The target is a DUF7689 domain-containing protein from Burkholderiaceae.

Target sequence: MLYTAQQLERIYQGFPNINKIRFQITSPPTPVYNCIAWAATQNDVWWWPSADYYWPEGLPLNDESIANFTAAFATLGYSPCQSGELEEGYEKVVLYSAGGLVKHMARQLKNGGWTSKLGQAFDVSHGTDACLSGNIYGACTHYLRRKSNPANLSGAQPVSGVQPVSSVTH

Starting binder sequence: MKLLFKIKFKKYNVYKFESEAGHLLLVIRYKEDQLSLFPKKEDIKTKKDVRKLLKKMYKEIDKQFKLLEKIDKKYDKKKKQ

Computed backbone of the complex, before any changes:
Amino acid sequence: MLYTAQQLERIYQGFPNINKIRFQITSPPTPVYNCIAWAATQNDVWWWPSADYYWPEGLPLNDESIANFTAAFATLGYSPCQSGELEEGYEKVVLYSAGGLVKHMARQLKNGGWTSKLGQAFDVSHGTDACLSGNIYGACTHYLRRKSNPANLSGAQPVSGVQPVSSVTH
Amino acid sequence: MKLLFKIKFKKYNVYKFESEAGHLLLVIRYKEDQLSLFPKKEDIKTKKDVRKLLKKMYKEIDKQFKLLEKIDKKYDKKKKQ
Repeated sequence: MLYTAQQLERIYQGFPNINKIRFQITSPPTPVYNCIAWAATQNDVWWWPSADYYWPEGLPLNDESIANFTAAFATLGYSPCQSGELEEGYEKVVLYSAGGLVKHMARQLKNGGWTSKLGQAFDVSHGTDACLSGNIYGACTHYLRRKSNPANLSGAQPVSGVQPVSSVTH
Repeated sequence: MKLLFKIKFKKYNVYKFESEAGHLLLVIRYKEDQLSLFPKKEDIKTKKDVRKLLKKMYKEIDKQFKLLEKIDKKYDKKKKQ
């Protein structure tokens, strides 16, 4: 499968701050997981605070607040931090939000760039978190970090969880 | 992404990667543009396999880069405004 110039143009129109030199499509399209799961280093389940998808036990459903997503990622060892700057010994995720509601997440790469999933489409690498800010995802408003762990950094993927039906974030 | 190897094919630099999710992908670069190609994994083991695939797809790849050049000119004009 070869991605086309027309597909790239649609991405650039939706995300006008993309630096094309630092942007790469890194997977085939798949409905199996979303951006939240991908930020959690999973590729076999949708994460969303709804009864149809995975959400950590005991956390509120139908609650798309910063606090709920922060609590979900706390179960993975994340805690709030002040910026997306690369910190040795840590790995980070960013919450994109508008009006206090989470719209997207990205995960930091070892080189200080970022990776995320564009809805039901594909994984991407993008040089900055801010390049995907805009009308679709809102702004990069909150950062979480955890200490680096070889198991977390290896890209190991648990083969478990709920089969996603669909939940499109646009 | 883990780089497995690199080749040059005509004017293109071509990189074979393994993604974090375990996908094998070819990144084809020319100037400041790049295309992602996801071949069937059994089709691509060696540099020779990559050259055979790219030779077969060359007209389509070249067409896509020509279209990207047009898109780049449009995008650069909007940035100046």

All structures and outcomes here are model predictions, not experimental results.

The first mutant has asparagine in place of Ser19 and lysine in place of Leu68. The binder's Ser19, on its second strand, only grazes target Thr26, while its helical Leu68 rests against target Ala5 and Leu8. This mutant is expected to bind far less tightly than the starting design, which remains the current lead. No reliable complex emerges. A charge on a nonpolar patch is a plausible cause, though neither replacement is tested alone.

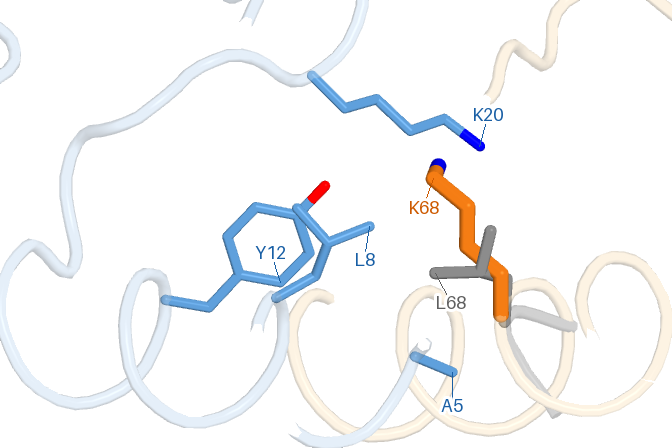
Lysine (orange) in place of binder Leu68 (gray), with target Ala5, Leu8, Tyr12 and Lys20 in blue. The close-ups each come from a single predicted structure, whose polar contacts are dashed; a bond that most other predictions lack is treated as absent in the text.

Glutamate in place of Leu68 alters only the side chain facing target Ala5 and Leu8. It makes predicted binding much weaker, and the binder's placement becomes uncertain. These hydrocarbon side chains probably cannot compensate a charged group for the water it must shed.

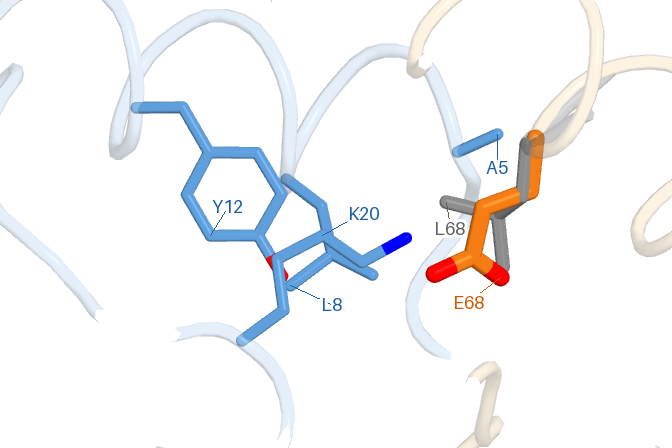
Glutamate in place of Leu68, with target Ala5, Leu8, Tyr12 and Lys20.

Glutamate in place of Asp72 lengthens a helix residue that forms a salt bridge with target Lys20. According to the prediction, this mutant binds far worse than the current lead. It finds no dependable position despite keeping the charge, which suggests that side-chain length matters here.

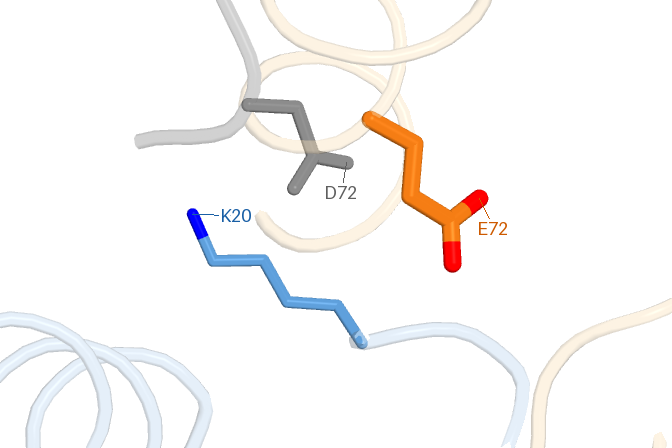
Glutamate in place of Asp72, with target Lys20.

Proline in place of Glu60 changes a helix position that just brushes target Leu2. Relative to the current lead, it greatly weakens the modelled association. The glancing contact persists, but binder Ser36 stops packing against target Ile25. Proline lacks the amide hydrogen that a helix uses, so it may distort the binder.

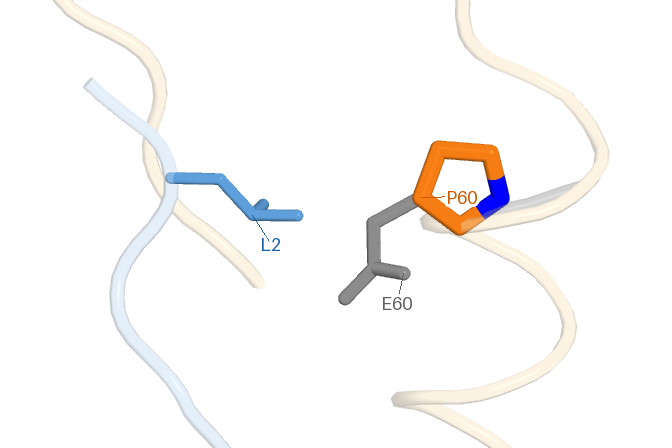
Proline in place of Glu60, with target Leu2.

The next mutant combines lysine in place of Glu20 with asparagine in place of Asp72. Binder Glu20, in a loop, lies against target Trp38 and pairs with target Arg107, while Asp72 pairs with target Lys20. The mutant is predicted to bind far less tightly than the current lead, and yields no trustworthy complex. Removing both acidic partners is a likely reason, but their shares cannot be separated.

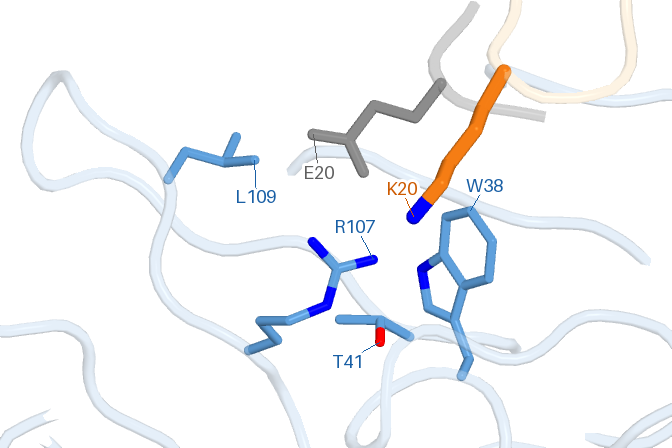
Lysine in place of Glu20, with target Trp38, Thr41, Arg107 and Leu109.

Valine in place of His23 comes with tryptophan in place of Ser36. His23, on the binder's third strand, touches target Ser27 and Pro28. Ser36, on its fourth, pairs backbones with target Tyr3, lies against target Ile25 and hydrogen-bonds to that residue's backbone. Together the replacements make computed binding much weaker, leaving the binding arrangement unresolved. Tryptophan may crowd the serine's site, although losing the histidine could also matter.

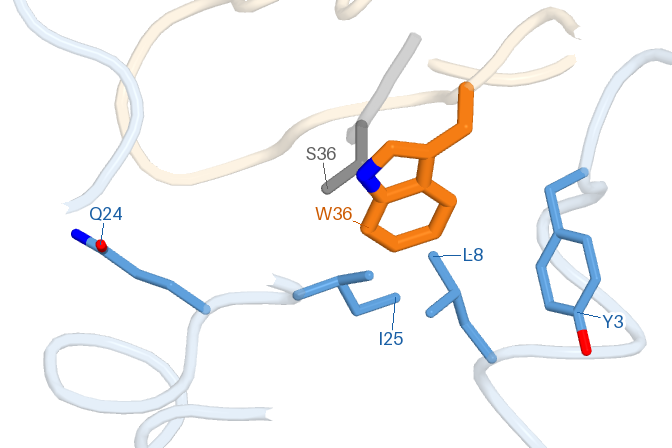
Tryptophan in place of Ser36, with target Tyr3, Leu8, Gln24 and Ile25.

Asparagine in place of Gln64 shortens a helix residue that touches target Thr4 and hydrogen-bonds to the backbone of target Ala5. According to the prediction, this mutant binds better, and it becomes the current lead. Asn64 keeps both contacts and also packs against Ala5. Binder Glu60 and Leu67 settle onto target Leu2 and Ala5 respectively, while binder Leu25 eases off target Thr26. The shorter amide probably lets the helix sit closer.

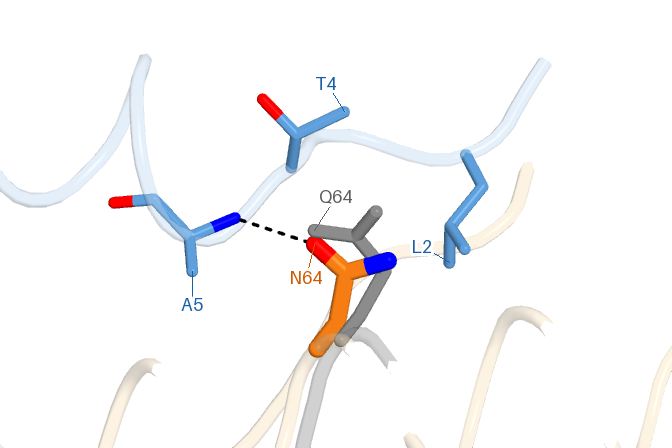
Asparagine in place of Gln64, with target Leu2, Thr4 and Ala5.

Isoleucine in place of Leu68 moves a branch in the side chain covering target Ala5 and Leu8. Relative to the current lead, it sharply weakens the predicted association. Both contacts survive, but packing is lost between binder Ser36 and target Ile25, and between binder Asn64 and target Ala5. The site seems to need leucine's shape as well as its nonpolar character.

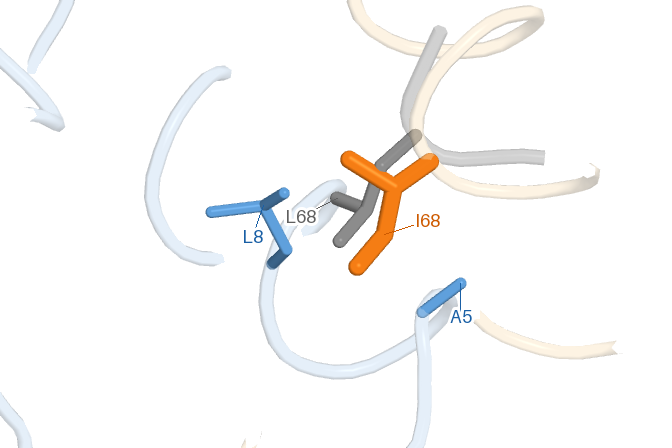
Isoleucine in place of Leu68, with target Ala5 and Leu8.

Alanine in place of Phe38 changes a loop residue that pairs backbones with target Met1 and nestles among target Tyr3, Ile25, Thr26, Ser27 and Pro28. This mutant is expected to bind far less tightly than the current lead. The model cannot place it with confidence, presumably because a methyl group cannot fill the ring's space.

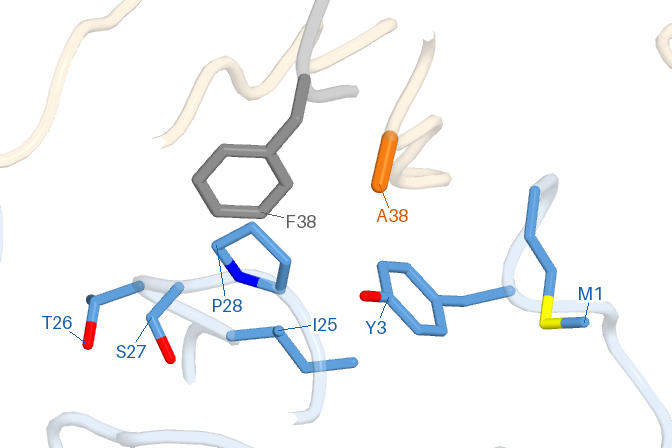
Alanine in place of Phe38, with target Met1, Tyr3 and Ile25 through Pro28.

Histidine in place of Phe38 offers the same target residues a different ring. It makes modelled binding much weaker, again without a well-defined complex. Histidine is smaller and more polar, so the site appears to favor a large hydrophobic ring.

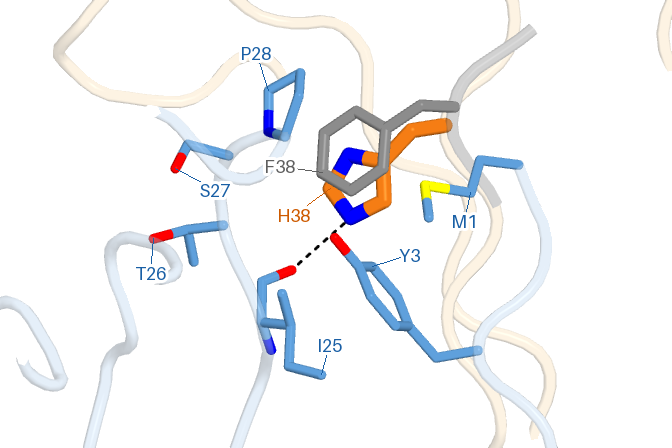
Histidine in place of Phe38, with target Met1, Tyr3 and Ile25 through Pro28.

Tryptophan in place of Tyr75 enlarges a helix residue that, in the current lead, touches target Tyr12 and Pro16 and hydrogen-bonds to the latter's backbone. According to the prediction, the mutant binds about as well as the current lead, which is retained. Trp75 keeps target Tyr12 and trades Pro16 for Lys20, perhaps an even exchange.

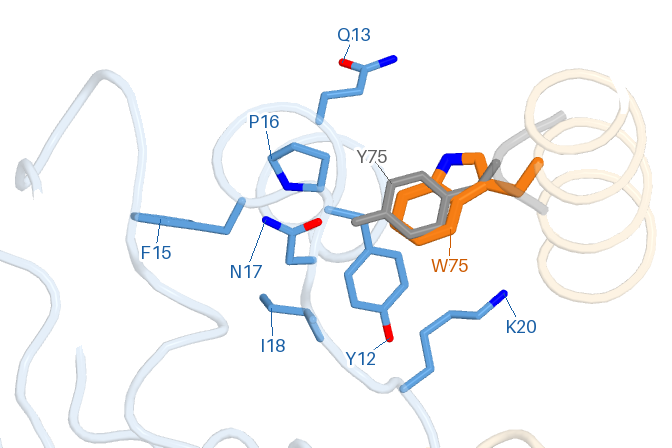
Tryptophan in place of Tyr75, with target residues including Tyr12, Pro16 and Lys20.

Tyrosine in place of Ser36 is paired with leucine in place of Ile71. The serine bonds to the backbones of target Tyr3 and Ile25, and the helical isoleucine meets target Ala5 and Glu9. Relative to the current lead, the pair weakens the computed association. Leu71 keeps the same partners. Tyr36 reaches target Leu8 and Gln24 and shifts a hydrogen bond from the backbone of Ile25 to that of Phe23. Binder Ser19 gains contact with target Thr26, but binder Glu32 and Leu35 lose target Ile21 and Leu2. The bulky ring may displace its strand, though it is not tested alone.

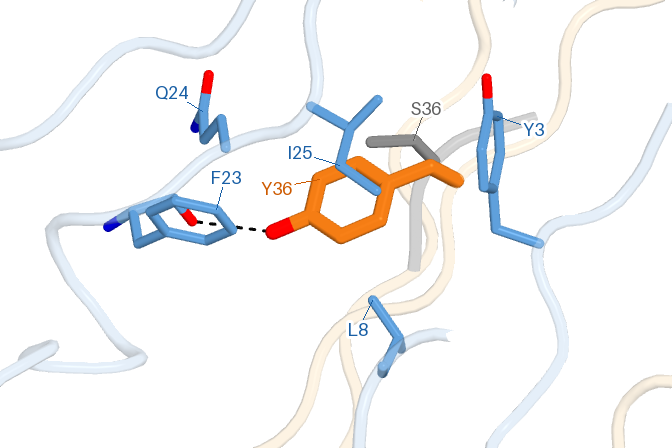
Tyrosine in place of Ser36, with target Tyr3, Leu8 and Phe23 through Ile25.

Methionine in place of Leu35 alters a fourth-strand contact with target Leu2. This mutant is predicted to bind far less tightly than the current lead. Met35 still touches Leu2, binder Asn64 loses its packing against target Ala5, and the third strand gains some contact. These shifts do not readily explain so large a drop.

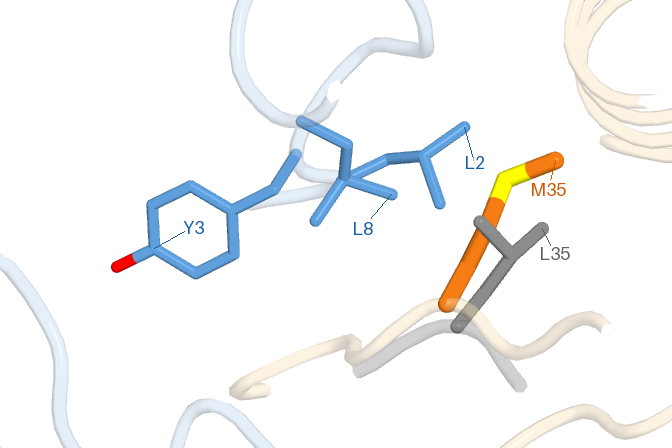
Methionine in place of Leu35, with target Leu2, Tyr3 and Leu8.

Another fourth-strand mutant has asparagine in place of Gln34 and phenylalanine in place of Leu37. In the current lead, the glutamine hydrogen-bonds to the backbones of target Lys20, Ile21 and Phe23, and the leucine covers target Met1 and Leu2. The replacements make predicted binding stronger, and both are carried forward. Asn34 keeps only the Phe23 bond, Phe37 covers the same residues as before, and binder Phe38 and Met57 lose target Ile25 and Leu2. The broader ring may fit better, but the contacts do not show why the pair helps or which replacement is responsible.

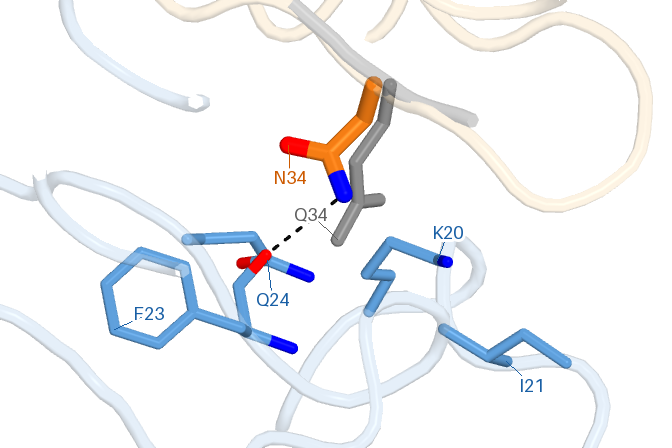
Asparagine in place of Gln34, with target Lys20, Ile21, Phe23 and Gln24.

Arginine in place of Tyr75 exchanges the ring lying against target Tyr12 for a positive side chain. According to the prediction, this mutant binds worse than the current lead. Arg75 loses that packing and sits near the likewise positive target Lys20. Since tryptophan is tolerated, both repulsion and the missing ring may contribute.

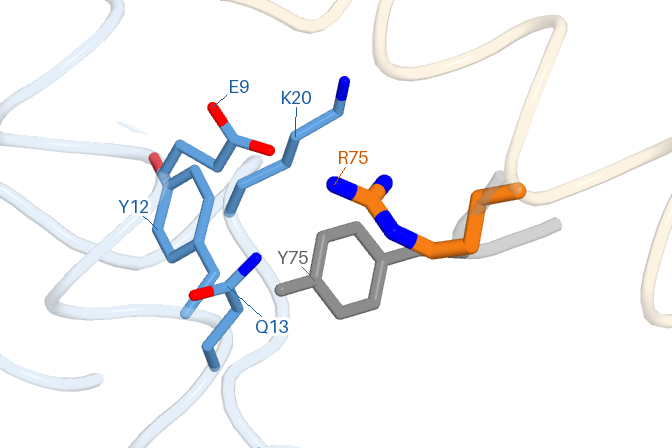
Arginine in place of Tyr75, with target Glu9, Tyr12, Gln13 and Lys20.

Tyrosine in place of Phe17 accompanies phenylalanine in place of Leu25. Phe17, on the binder's second strand, has no lasting target contact, and Leu25, on its third, only skims target Ile25 and Thr26. Relative to the current lead, the pair strengthens the modelled association, so both are kept. Tyr17 still has no consistent partner, while Phe25 rests against target Thr26. Binder Tyr75 leaves target Tyr12 and hydrogen-bonds to target Gln13. Phe25 plausibly closes a gap, though an indirect effect of Tyr17 cannot be excluded.

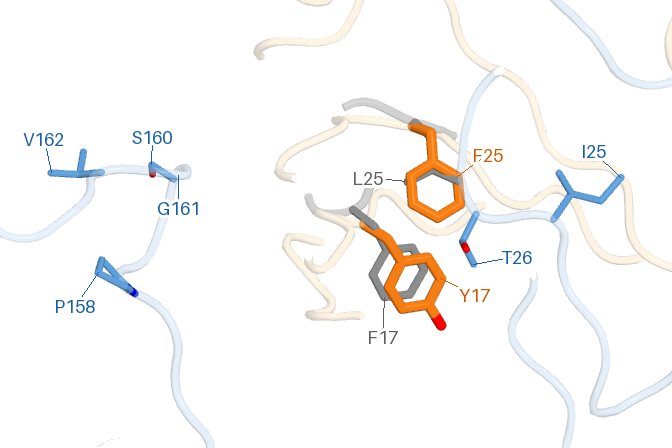
Phenylalanine in place of Leu25 and tyrosine in place of Phe17, with target residues including Ile25 and Thr26.

Glutamine in place of Ser36 lengthens the residue bonded to the backbones of target Tyr3 and Ile25. This mutant is expected to bind less tightly than the current lead. Gln36 keeps the Tyr3 pairing and still touches Ile25, but no longer hydrogen-bonds to it, and binder Asn34 loses its bond to target Phe23. Together with the tryptophan and tyrosine mutants, this suggests that a short hydroxyl side chain suits the site.

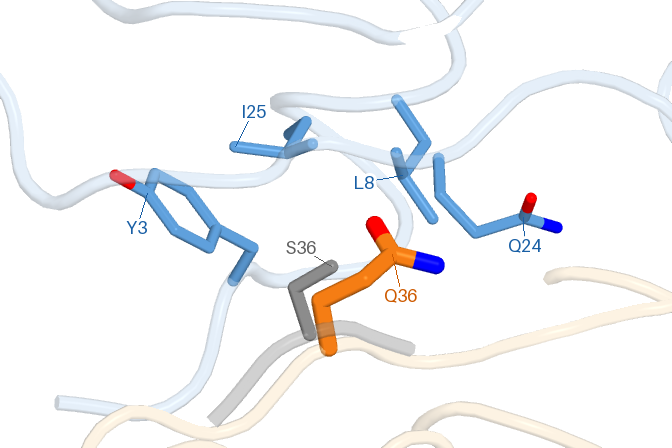
Glutamine in place of Ser36, with target Tyr3, Leu8, Gln24 and Ile25.

Aspartate in place of Glu60 and phenylalanine in place of Ile61 change neighbors in the helix. The glutamate lies against target Leu2, which the isoleucine scarcely reaches. The replacements make computed binding much weaker, and no reliable complex results. Shorter reach at position 60 or crowding at 61 could be responsible.

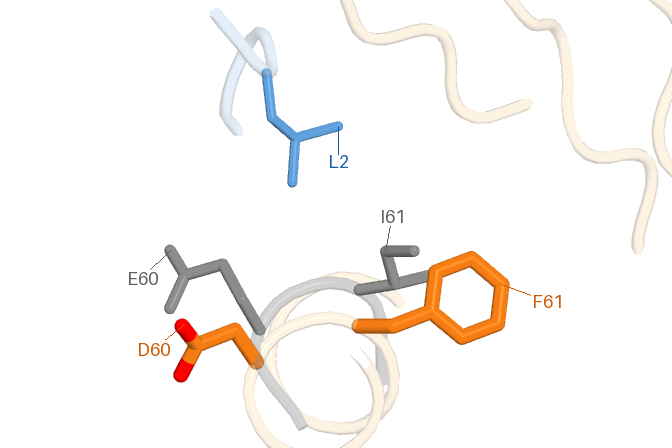
Aspartate in place of Glu60 and phenylalanine in place of Ile61, laid onto the earlier design's pose, with target Leu2.

The best design overall carries tyrosine in place of Phe17, phenylalanine in place of Leu25 and Leu37, and asparagine in place of Gln34 and Gln64. It is predicted to bind far better than the starting design, with a confidently modelled interface.

Final binder sequence: MKLLFKIKFKKYNVYKYESEAGHLFLVIRYKEDNLSFFPKKEDIKTKKDVRKLLKKMYKEIDKNFKLLEKIDKKYDKKKKQ

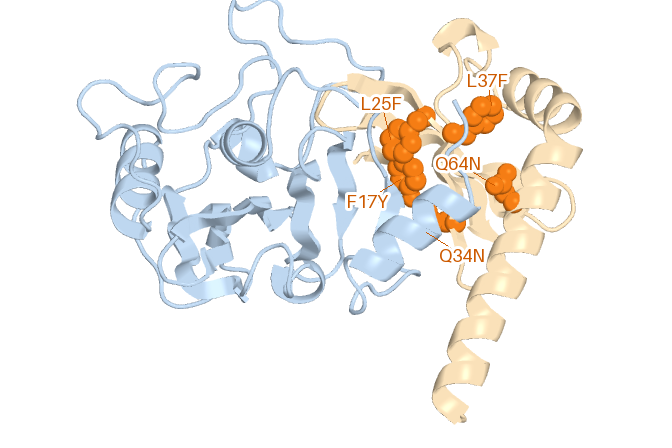
The final complex, with the target pale blue, the binder pale orange and the side chains that differ from the start as orange spheres.

The predictions favor a binder that holds the target's N-terminal segment and its stretch from Lys20 to Pro28 with closely fitted side chains. On and just beyond the binder's fourth strand, that means leucine at 35 against target Leu2, a small serine at 36 bonded to target Tyr3 and Ile25, and phenylalanine at 38 between target Tyr3 and Pro28. Along the helix, they favor a short amide at 64 beside target Thr4 and Ala5, leucine at 68 over target Ala5 and Leu8, aspartate at 72 opposite target Lys20, and an aromatic residue at 75. Binder Phe37 with Asn34, and Phe25 with Tyr17, are supported only as pairs. The salt bridge from binder Glu20 to target Arg107 persists, though it is never tested alone.

The predictions disfavor charge or altered branching at binder position 68, a smaller or more polar residue at 38, longer side chains at 36 and 72, methionine at 35, proline at 60, and positive charge near target Lys20. Even conservative replacements can be costly on this surface, so length and shape deserve as much attention as chemical class.